The starting design was an antibody Fv that sat against a patch of helices and loops on the polyhydroxyalkanoic acid system protein from Bradymonadales. Every structure here, and every verdict on whether a change helped or hurt binding, was computed rather than measured.

Target sequence: MSDISIKRPHGMNTEEAKAKVHGIVADIEGEFPSLVNNISWNDDKSHAKVKGKGFTGQFQVTDSDVMIDIDLSLFARPFKGKVEERIVSRMSEYFG

Starting design: VH: QITLKESGPTLVKPTQTLTLTCTVSGFSLTDTIIHWIRQPPGKALEWLGVIYNPRFIVYNAAFMSRLTITKDNSKNQVVLTMNNMDPVDTATYYCARLRLEYFILDYWGQGTLVTVSS VL: DIQMTQSPSSLSASVGDRVTITCKASQDIEDDLAWYQQKPGKAPKLLIYRATKRFTGVPDRFSGSGYGTDFTFTISSLQPEDIATYFCQQDGKVPPTFGQGTKLEIK

Modelled complex:
């Protein structure tokens, strides 16, 4: 079970949803460049795996939903609420 | 200015309990993870444990039977207590702050040498 | 616990020399490795984190490389102020563990 697990309907076409998730991942990388080690996208850009110091994450887009799963290292877990709040805020900026 | 400072006795007899206080300033202790680390003379550093709040404390298994770490945000203090001291516990004891943006220990106290001797 | 084994234990080199120190982890730690400088009577100073990244304010003569279990720390051109003990630390697994250190002297 991931430390943070978010699933929400996106209500748009899948390519538009993918573009918004790409923006969210890029914002996170830009905000925490010293922490993000690797971002790996699958071929159709529907799934990103993000690996960094103190966390791993998955960002997924289906035809109906955006799904985000983040695991935090032991020393990062106390900040779970702050991390989750930031992701929800980014989701709201992009998806309303 | 960010500072951490370790204070407490410099000499402890075998079997006694050591209590060290890390006093911080220049940042919010409430939102910060503090590590305790020691260094025996001429030897490698040893990680003792870490505290964020009373529900989030992690101890090194090698020390956990003798070790308690507590935090008093109103006093800007983190307290290390280690029972049943032995001459092998002679070391310089440090407290240090975790900087989450880099996931590193960015500020360390100056350290305090504790000698355990009869 | 993950053991960190450094080599060499001590090293003597001249100003301007290239210095190389290695660190081996007993288990795969990916890039969760840091290098520290410690001068006598002082707290350690972070130089390199995540195996290869220089911390803020660290001169570019200091560098790190490696991934997995085998790591290398390099000073490209040794300076007089670099006299210190250098050690690695893994922070990928609990407990964080430290190498025994390499004493660097200048001759």
């Amino acid at each position: 079970m991931s430390d943070i697990s978010i699933k929400r309907p996106h209500g748009m076409n899948t390519e538009e949803a993918k573009a918004k998730v790409h923006g969210i991942v890029a914002d996170i990388e830009g905000e925490f460049p010293s922490l993000v080690n690797n971002i790996s996208w699958n071929d159709d850009k529907s799934h990103a795996k993000v690996k960094g110091k103190g966390f791993t994450g998955q960002f997924q887009v289906t035809d109906s939903d955006v799904m985000i799963d983040i695991d935090l290292s032991l020393f990062a877990r106390p900040f779970k609420g702050k991390v989750e709040e930031r992701i929800v805020s980014r989701m709201s900026e992009y998806f309303g | 200015q960010i500072t951490l400072k370790e204070s407490g006795p410099t000499l402890v007899k075998p079997t006694q309990t050591l209590t060290l206080t890390c006093t911080v300033s220049g940042f919010s202790l409430t939102d910060t993870i503090i590590h305790w680390i020691r260094q025996p003379p001429g030897k490698a550093l040893e990680w003792l444990g870490v505290i964020y709040n009373p529900r989030f404390i992690v101890y090194n298994a090698a020390f956990m039977s003798r070790l308690t770490i507590t935090k008093d945000n109103s006093k800007n203090q983190v307290v290390l207590t280690m029972n049943n001291m032995d001459p092998v516990d002679t070391a310089t004891y440090y407290c240090a702050r975790l900087r989450l943006e880099y996931f590193i220990l960015d500020y360390w106290g100056q350290g305090t040498l504790v000698t355990v001797s009869s | 616990d993950i053991q960190m084994t450094q080599s060499p234990s001590s090293l003597s080199a001249s100003v301007g020399d290239r210095v190389t120190i290695t660190c081996k982890a007993s288990q795969d730690i990916e890039d969760d490795l840091a290098w520290y400088q410690q001068k006598p009577g002082k707290a350690p100073k972070l130089l390199i984190y995540r195996a290869t990244k220089r911390f803020t304010g660290v001169p570019d003569r200091f560098s790190g490389s490696g991934y997995g279990t085998d790591f290398t720390f390099t000073i490209s051109s040794l300076q007089p102020e670099d006299i210190a003990t250098y050690f690695c630390q893994q922070d990928g697994k609990v407990p964080p563990t430290f190498g025994q250190g390499t004493k660097l002297e200048i001759k």

Residues are numbered sequentially along each chain, not by an antibody scheme. The heavy chain, helped by light Val94 and Pro96, covered a hydrophobic helical surface formed by target Leu74, Phe75, Pro78 and Phe79. Beside it, light Glu30 paired with target Lys51, light Asp32 and Asp91 paired with target Lys53, and light Arg50 hydrogen-bonded to the target stretch from Ser34 to Asn37.

As far as binding the target went, the first trial, heavy Y102F, was predicted to be neutral. This CDR-H3 tyrosine had rested against target Ser34. Phenylalanine kept that contact and added a backbone hydrogen bond to the same residue, so the hydroxyl appeared dispensable. The starting design remained the current lead.

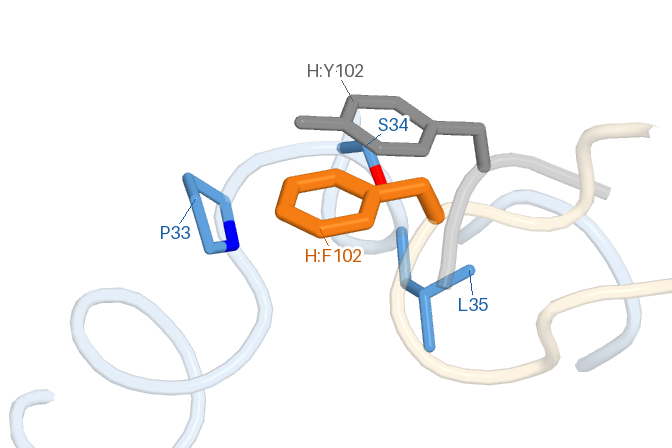
Heavy Y102F, with the old side chain in gray, the new one in orange, and target Pro33, Ser34 and Leu35 in blue. Dashes in these pictures mark polar contacts in a single prediction; the text goes by what most predictions agree on, which may be fewer bonds.

The computed outcome of heavy F103L for engagement of the target was an improvement. Phenylalanine, also in CDR-H3, had touched target Lys53, Gly54 and Phe75. Leucine gave up Phe75 but reached target Leu35, Ala76 and Phe79 and made a backbone hydrogen bond to Lys53. Nearby, heavy Leu100 picked up target Phe32, Lys82 and Val83. The smaller, branched side chain probably let the loop settle more closely, and this variant became the current lead.

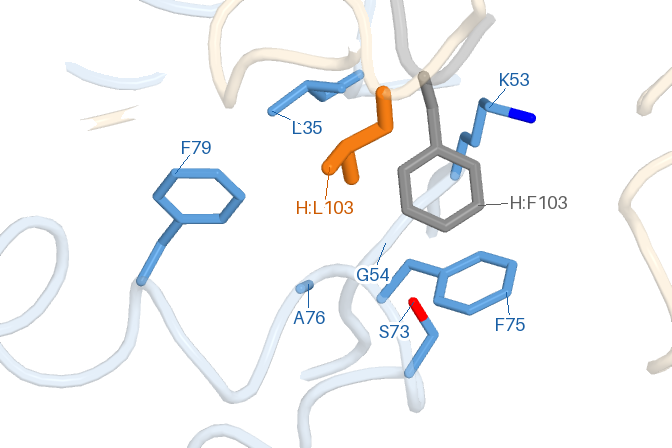
Heavy F103L among target Leu35, Lys53, Gly54, Phe75, Ala76 and Phe79.

For the heavy H35L variant, the interface was predicted to bind far worse. The CDR-H1 histidine had sat against target Phe75, and with leucine the complex could not be modelled reliably. Hydrophobicity alone was apparently no substitute for the flat, polar ring, so histidine stayed.

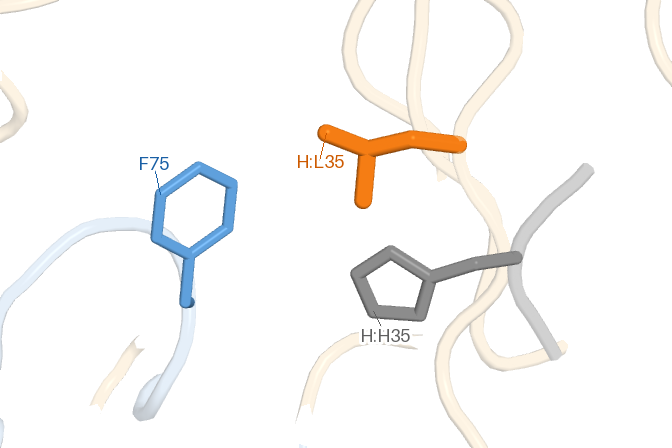
Heavy H35L beside target Phe75.

Within CDR-H2, the heavy Y52I change sharply decreased predicted affinity. Tyrosine had lain against target Pro78 and Phe79, both natural partners for an aromatic ring. The isoleucine variant found no dependable binding orientation, perhaps because a shorter, branched side chain could not offer the same surface, and it was dropped.

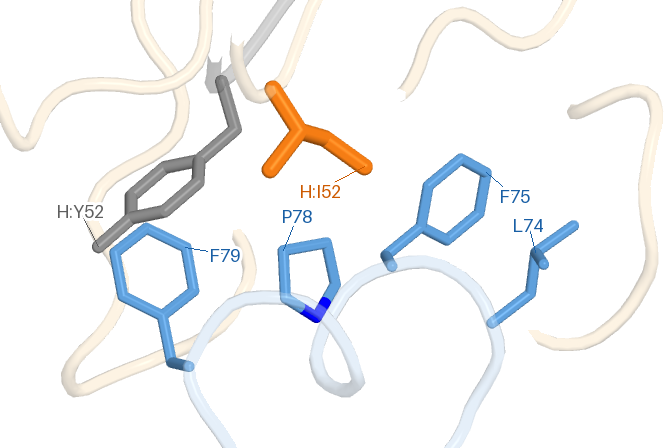
Heavy Y52I with target Leu74, Phe75, Pro78 and Phe79.

Per the model, light D31T probably left recognition of the target intact. The CDR-L1 aspartate had hydrogen-bonded to target Asn37, whereas threonine made no lasting contact. The salt bridge from heavy Asp31 to target Lys82 also disappeared. Neither link seemed essential, but with nothing gained, the current lead stood.

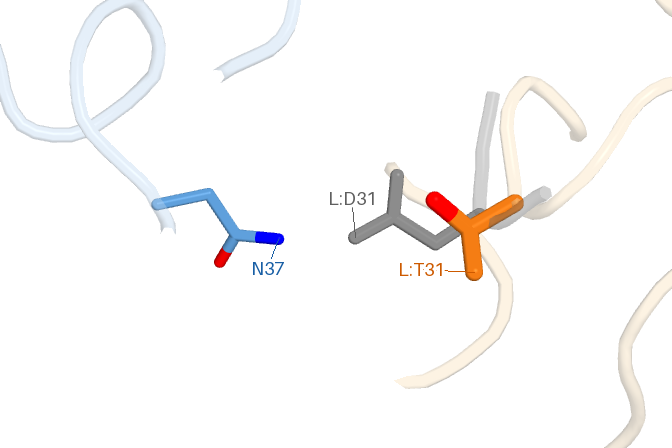
Light D31T beside target Asn37.

For predicted binding, light D32S was detrimental and was not kept. This CDR-L1 aspartate had formed a salt bridge with target Lys53, which serine only grazed, plausibly because it was too short. Elsewhere, light Asp91 moved against that lysine, heavy Asp31 lost target Lys82, and heavy Leu100 traded target Lys82 and Val83 for Ala76.

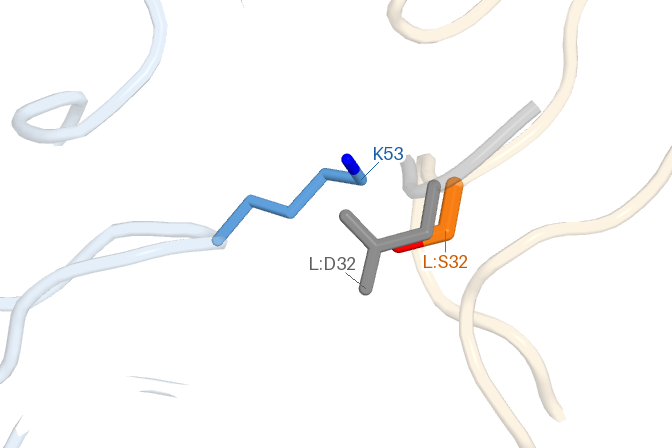
Light D32S beside target Lys53.

The modelled outcome of heavy D31M was a loss. In CDR-H1, the salt bridge to target Lys82 gave way to a glancing contact with target Phe79, and heavy Leu100 slipped off target Val83. That bridge had vanished harmlessly with light D31T, so the cost may also have come from a long hydrophobic side chain with little to rest on. Aspartate was retained.

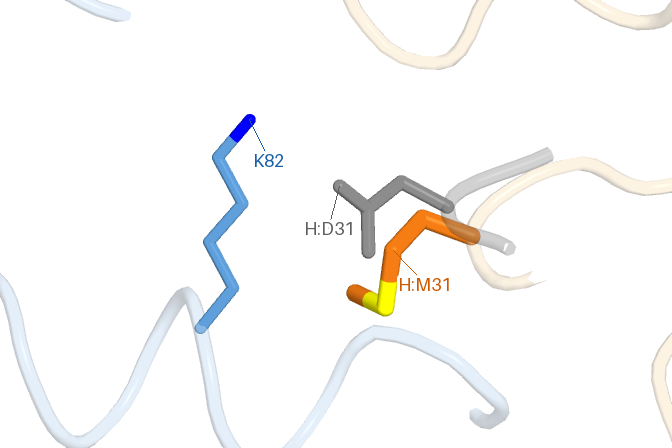
Heavy D31M beside target Lys82.

The heavy R99S variant was expected to bind about as well as the current lead, and did not replace it. The CDR-H3 arginine had only brushed target Phe79, and serine had no consistent partner. Heavy Leu100 lost target Phe32, Lys82 and Val83, suggesting that those contacts counted for little.

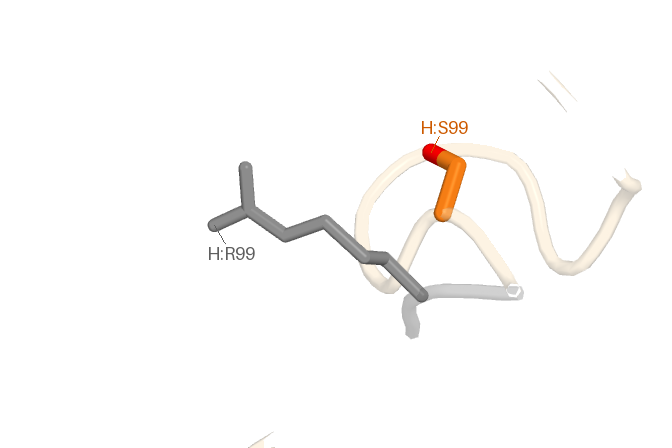
Heavy R99S, with the old binder laid onto the new pose and no target residue close enough to draw.

Within CDR-L2, the light R50D change decreased predicted affinity. Arginine had hydrogen-bonded to target Asn37 and the Ser34 backbone while leaning on Asn37 and Lys53. Aspartate made a salt bridge with target Lys53, and the light chain's own Lys53 took up a hydrogen bond to target Asn37. Heavy Ile33 and Leu100 also shed some packing. The new charge pair apparently could not replace arginine's reach and hydrogen-bond donors, so arginine stayed.

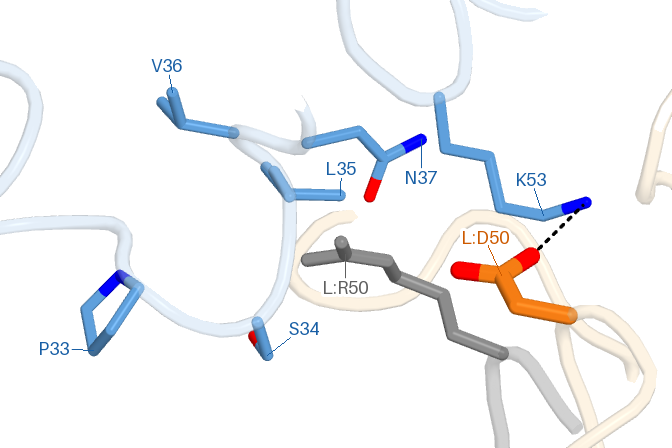
Light R50D with the target stretch from Pro33 to Asn37 and target Lys53.

Per the model, heavy L100R probably preserved recognition. Leucine had spread across target Phe32, Leu35, Phe79, Lys82 and Val83, while arginine held only Phe79, and heavy Ile33 lost target Phe75. The contacts did not explain why so much packing could go without a penalty. The current lead was unchanged.

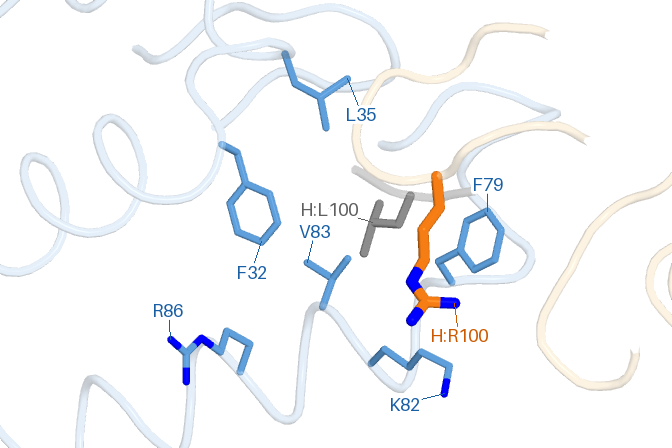
Heavy L100R among target Phe32, Leu35, Phe79, Lys82, Val83 and Arg86.

As far as computed binding went, heavy H35Y was severely detrimental and was discarded. Where histidine had met target Phe75, tyrosine left the antibody without a trustworthy placement. Since leucine had fared badly too, this site probably needed histidine's particular size and polarity.

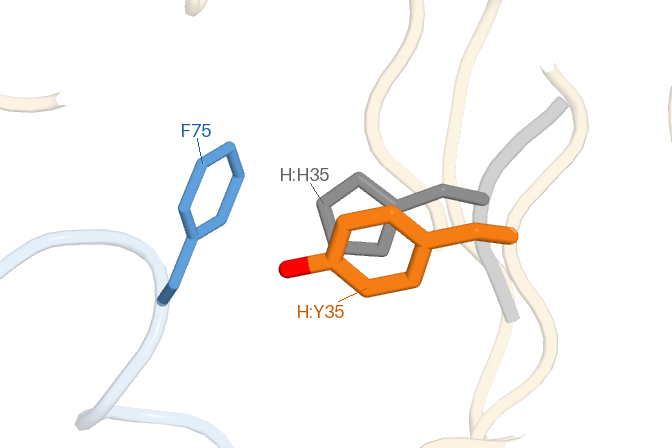
Heavy H35Y beside target Phe75, with the variant laid onto the earlier design's pose.

The predicted outcome of light D91W for engagement of the target was a large loss. The CDR-L3 aspartate had formed a salt bridge with target Lys53, and no convincing complex emerged with tryptophan. Lost charge, added bulk or both could have been responsible. Aspartate stayed.

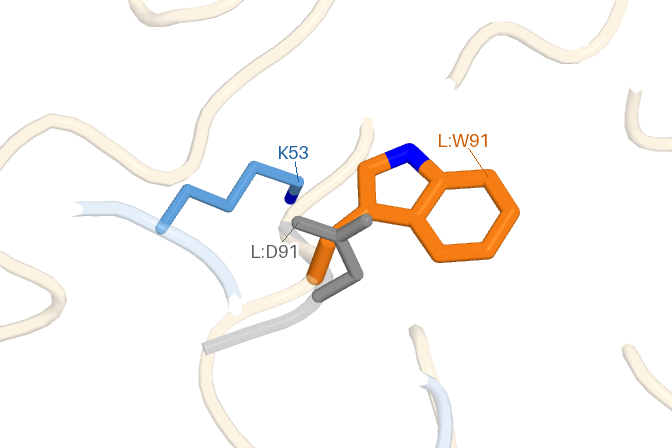
Light D91W beside target Lys53, with the variant laid onto the earlier design's pose.

For the heavy E101S variant, the modelled interface bound worse. The CDR-H3 glutamate had made a backbone hydrogen bond to target Ser34, but serine merely skimmed Ser34 and Leu35. Heavy Ile33 and Leu100 lost some contacts as well. Glutamate may have helped hold the loop in position, and it was retained.

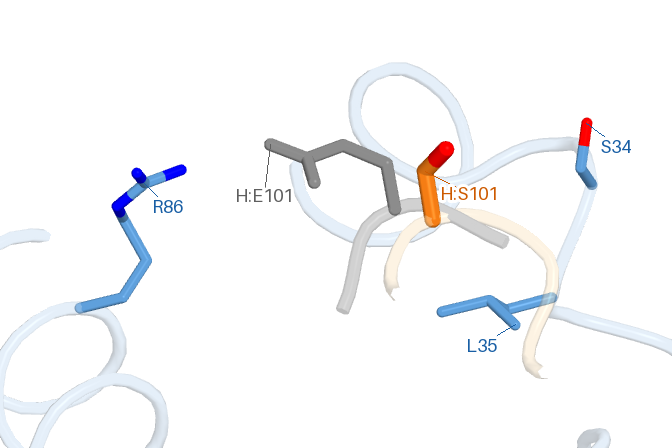
Heavy E101S with target Ser34, Leu35 and Arg86.

Within CDR-H1, the heavy I33L change increased predicted affinity. Isoleucine had touched target Phe75, Pro78 and Phe79, while leucine in this trial touched only Phe79, which heavy Tyr52 no longer reached. The contacts did not account for the gain, though moving the branch away from the backbone may have eased the fit. The change joined heavy F103L in the current lead.

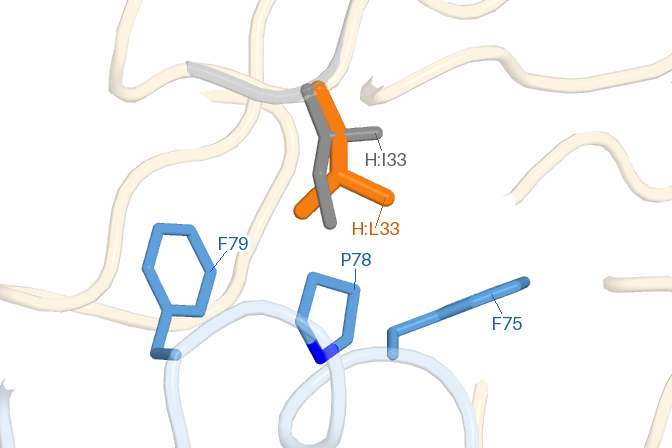
Heavy I33L with target Phe75, Pro78 and Phe79.

Per the model, light D32N probably enhanced recognition of the target. The salt bridge to target Lys53 became a hydrogen bond. Asparagine keeps the length that serine lacked, so reach and polarity seemed to matter more here than charge, perhaps because light Asp91 already paired with the lysine. This change was also carried into the current lead.

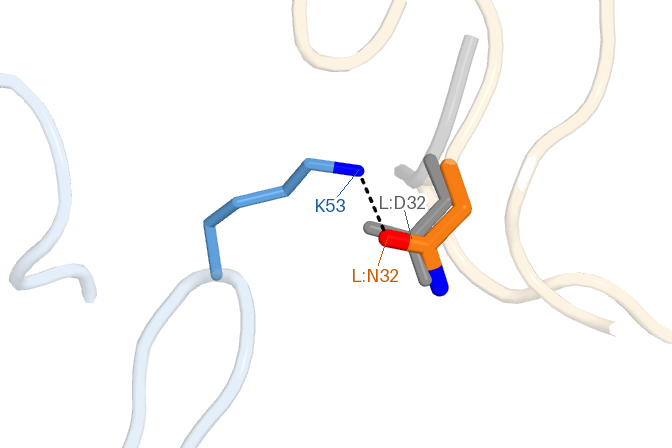
Light D32N beside target Lys53.

For predicted binding, heavy Y52W was strongly detrimental and was not kept. Tryptophan lay against target Pro78 just as tyrosine had, leaving the loss unexplained by contacts. Together with the isoleucine result, it suggested a site suited to tyrosine's shape or its hydroxyl.

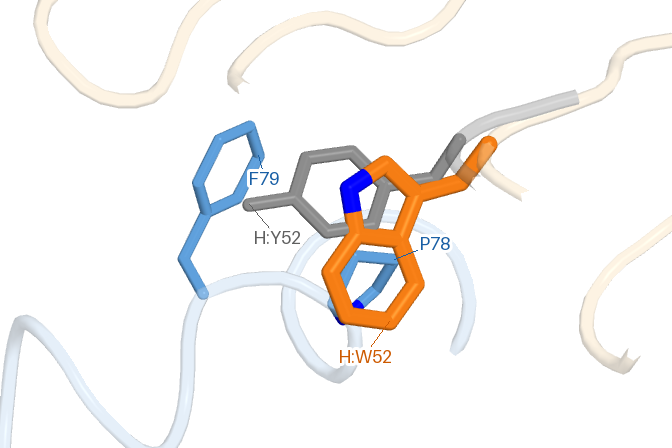
Heavy Y52W with target Pro78 and Phe79.

The best design overall combined heavy I33L/F103L with light D32N and was predicted to bind far better than the start. Its interface was modelled with confidence, and in it heavy Leu33 touched target Phe75 and Pro78 as well as Phe79.

Final design: VH: QITLKESGPTLVKPTQTLTLTCTVSGFSLTDTLIHWIRQPPGKALEWLGVIYNPRFIVYNAAFMSRLTITKDNSKNQVVLTMNNMDPVDTATYYCARLRLEYLILDYWGQGTLVTVSS VL: DIQMTQSPSSLSASVGDRVTITCKASQDIEDNLAWYQQKPGKAPKLLIYRATKRFTGVPDRFSGSGYGTDFTFTISSLQPEDIATYFCQQDGKVPPTFGQGTKLEIK

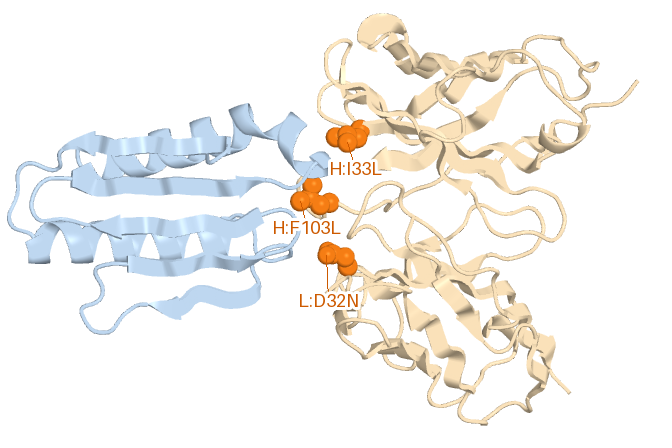
The whole final complex, with the target in pale blue, the binder in pale orange, and side chains that differ from the start as orange spheres.

Against this target, the predictions favored a closely fitted cover for the hydrophobic helix. That meant leucine at heavy 33 and 103 beside target Phe79, tyrosine at heavy 52 on target Pro78, and histidine at heavy 35 on target Phe75. Heavy Trp47, Val50, Phe56, Val58 and Leu98 and light Val94 and Pro96 completed the cover, though none was varied. On the polar side, they favored light Asp91 and a neutral light Asn32 around target Lys53, light Arg50 and heavy Glu101 by target Ser34, and heavy Asp31 near target Lys82.

Heavy 99, 100 and 102 and light 31 each tolerated the one change tried. The predictions argued most strongly against replacing heavy His35 or Tyr52 or putting a bulky ring at light 91, and also against shortening the polar side chains at light 32, light 50 and heavy 101 or placing methionine at heavy 31. Side-chain shape and reach appeared to be better guides than the sheer amount of contact.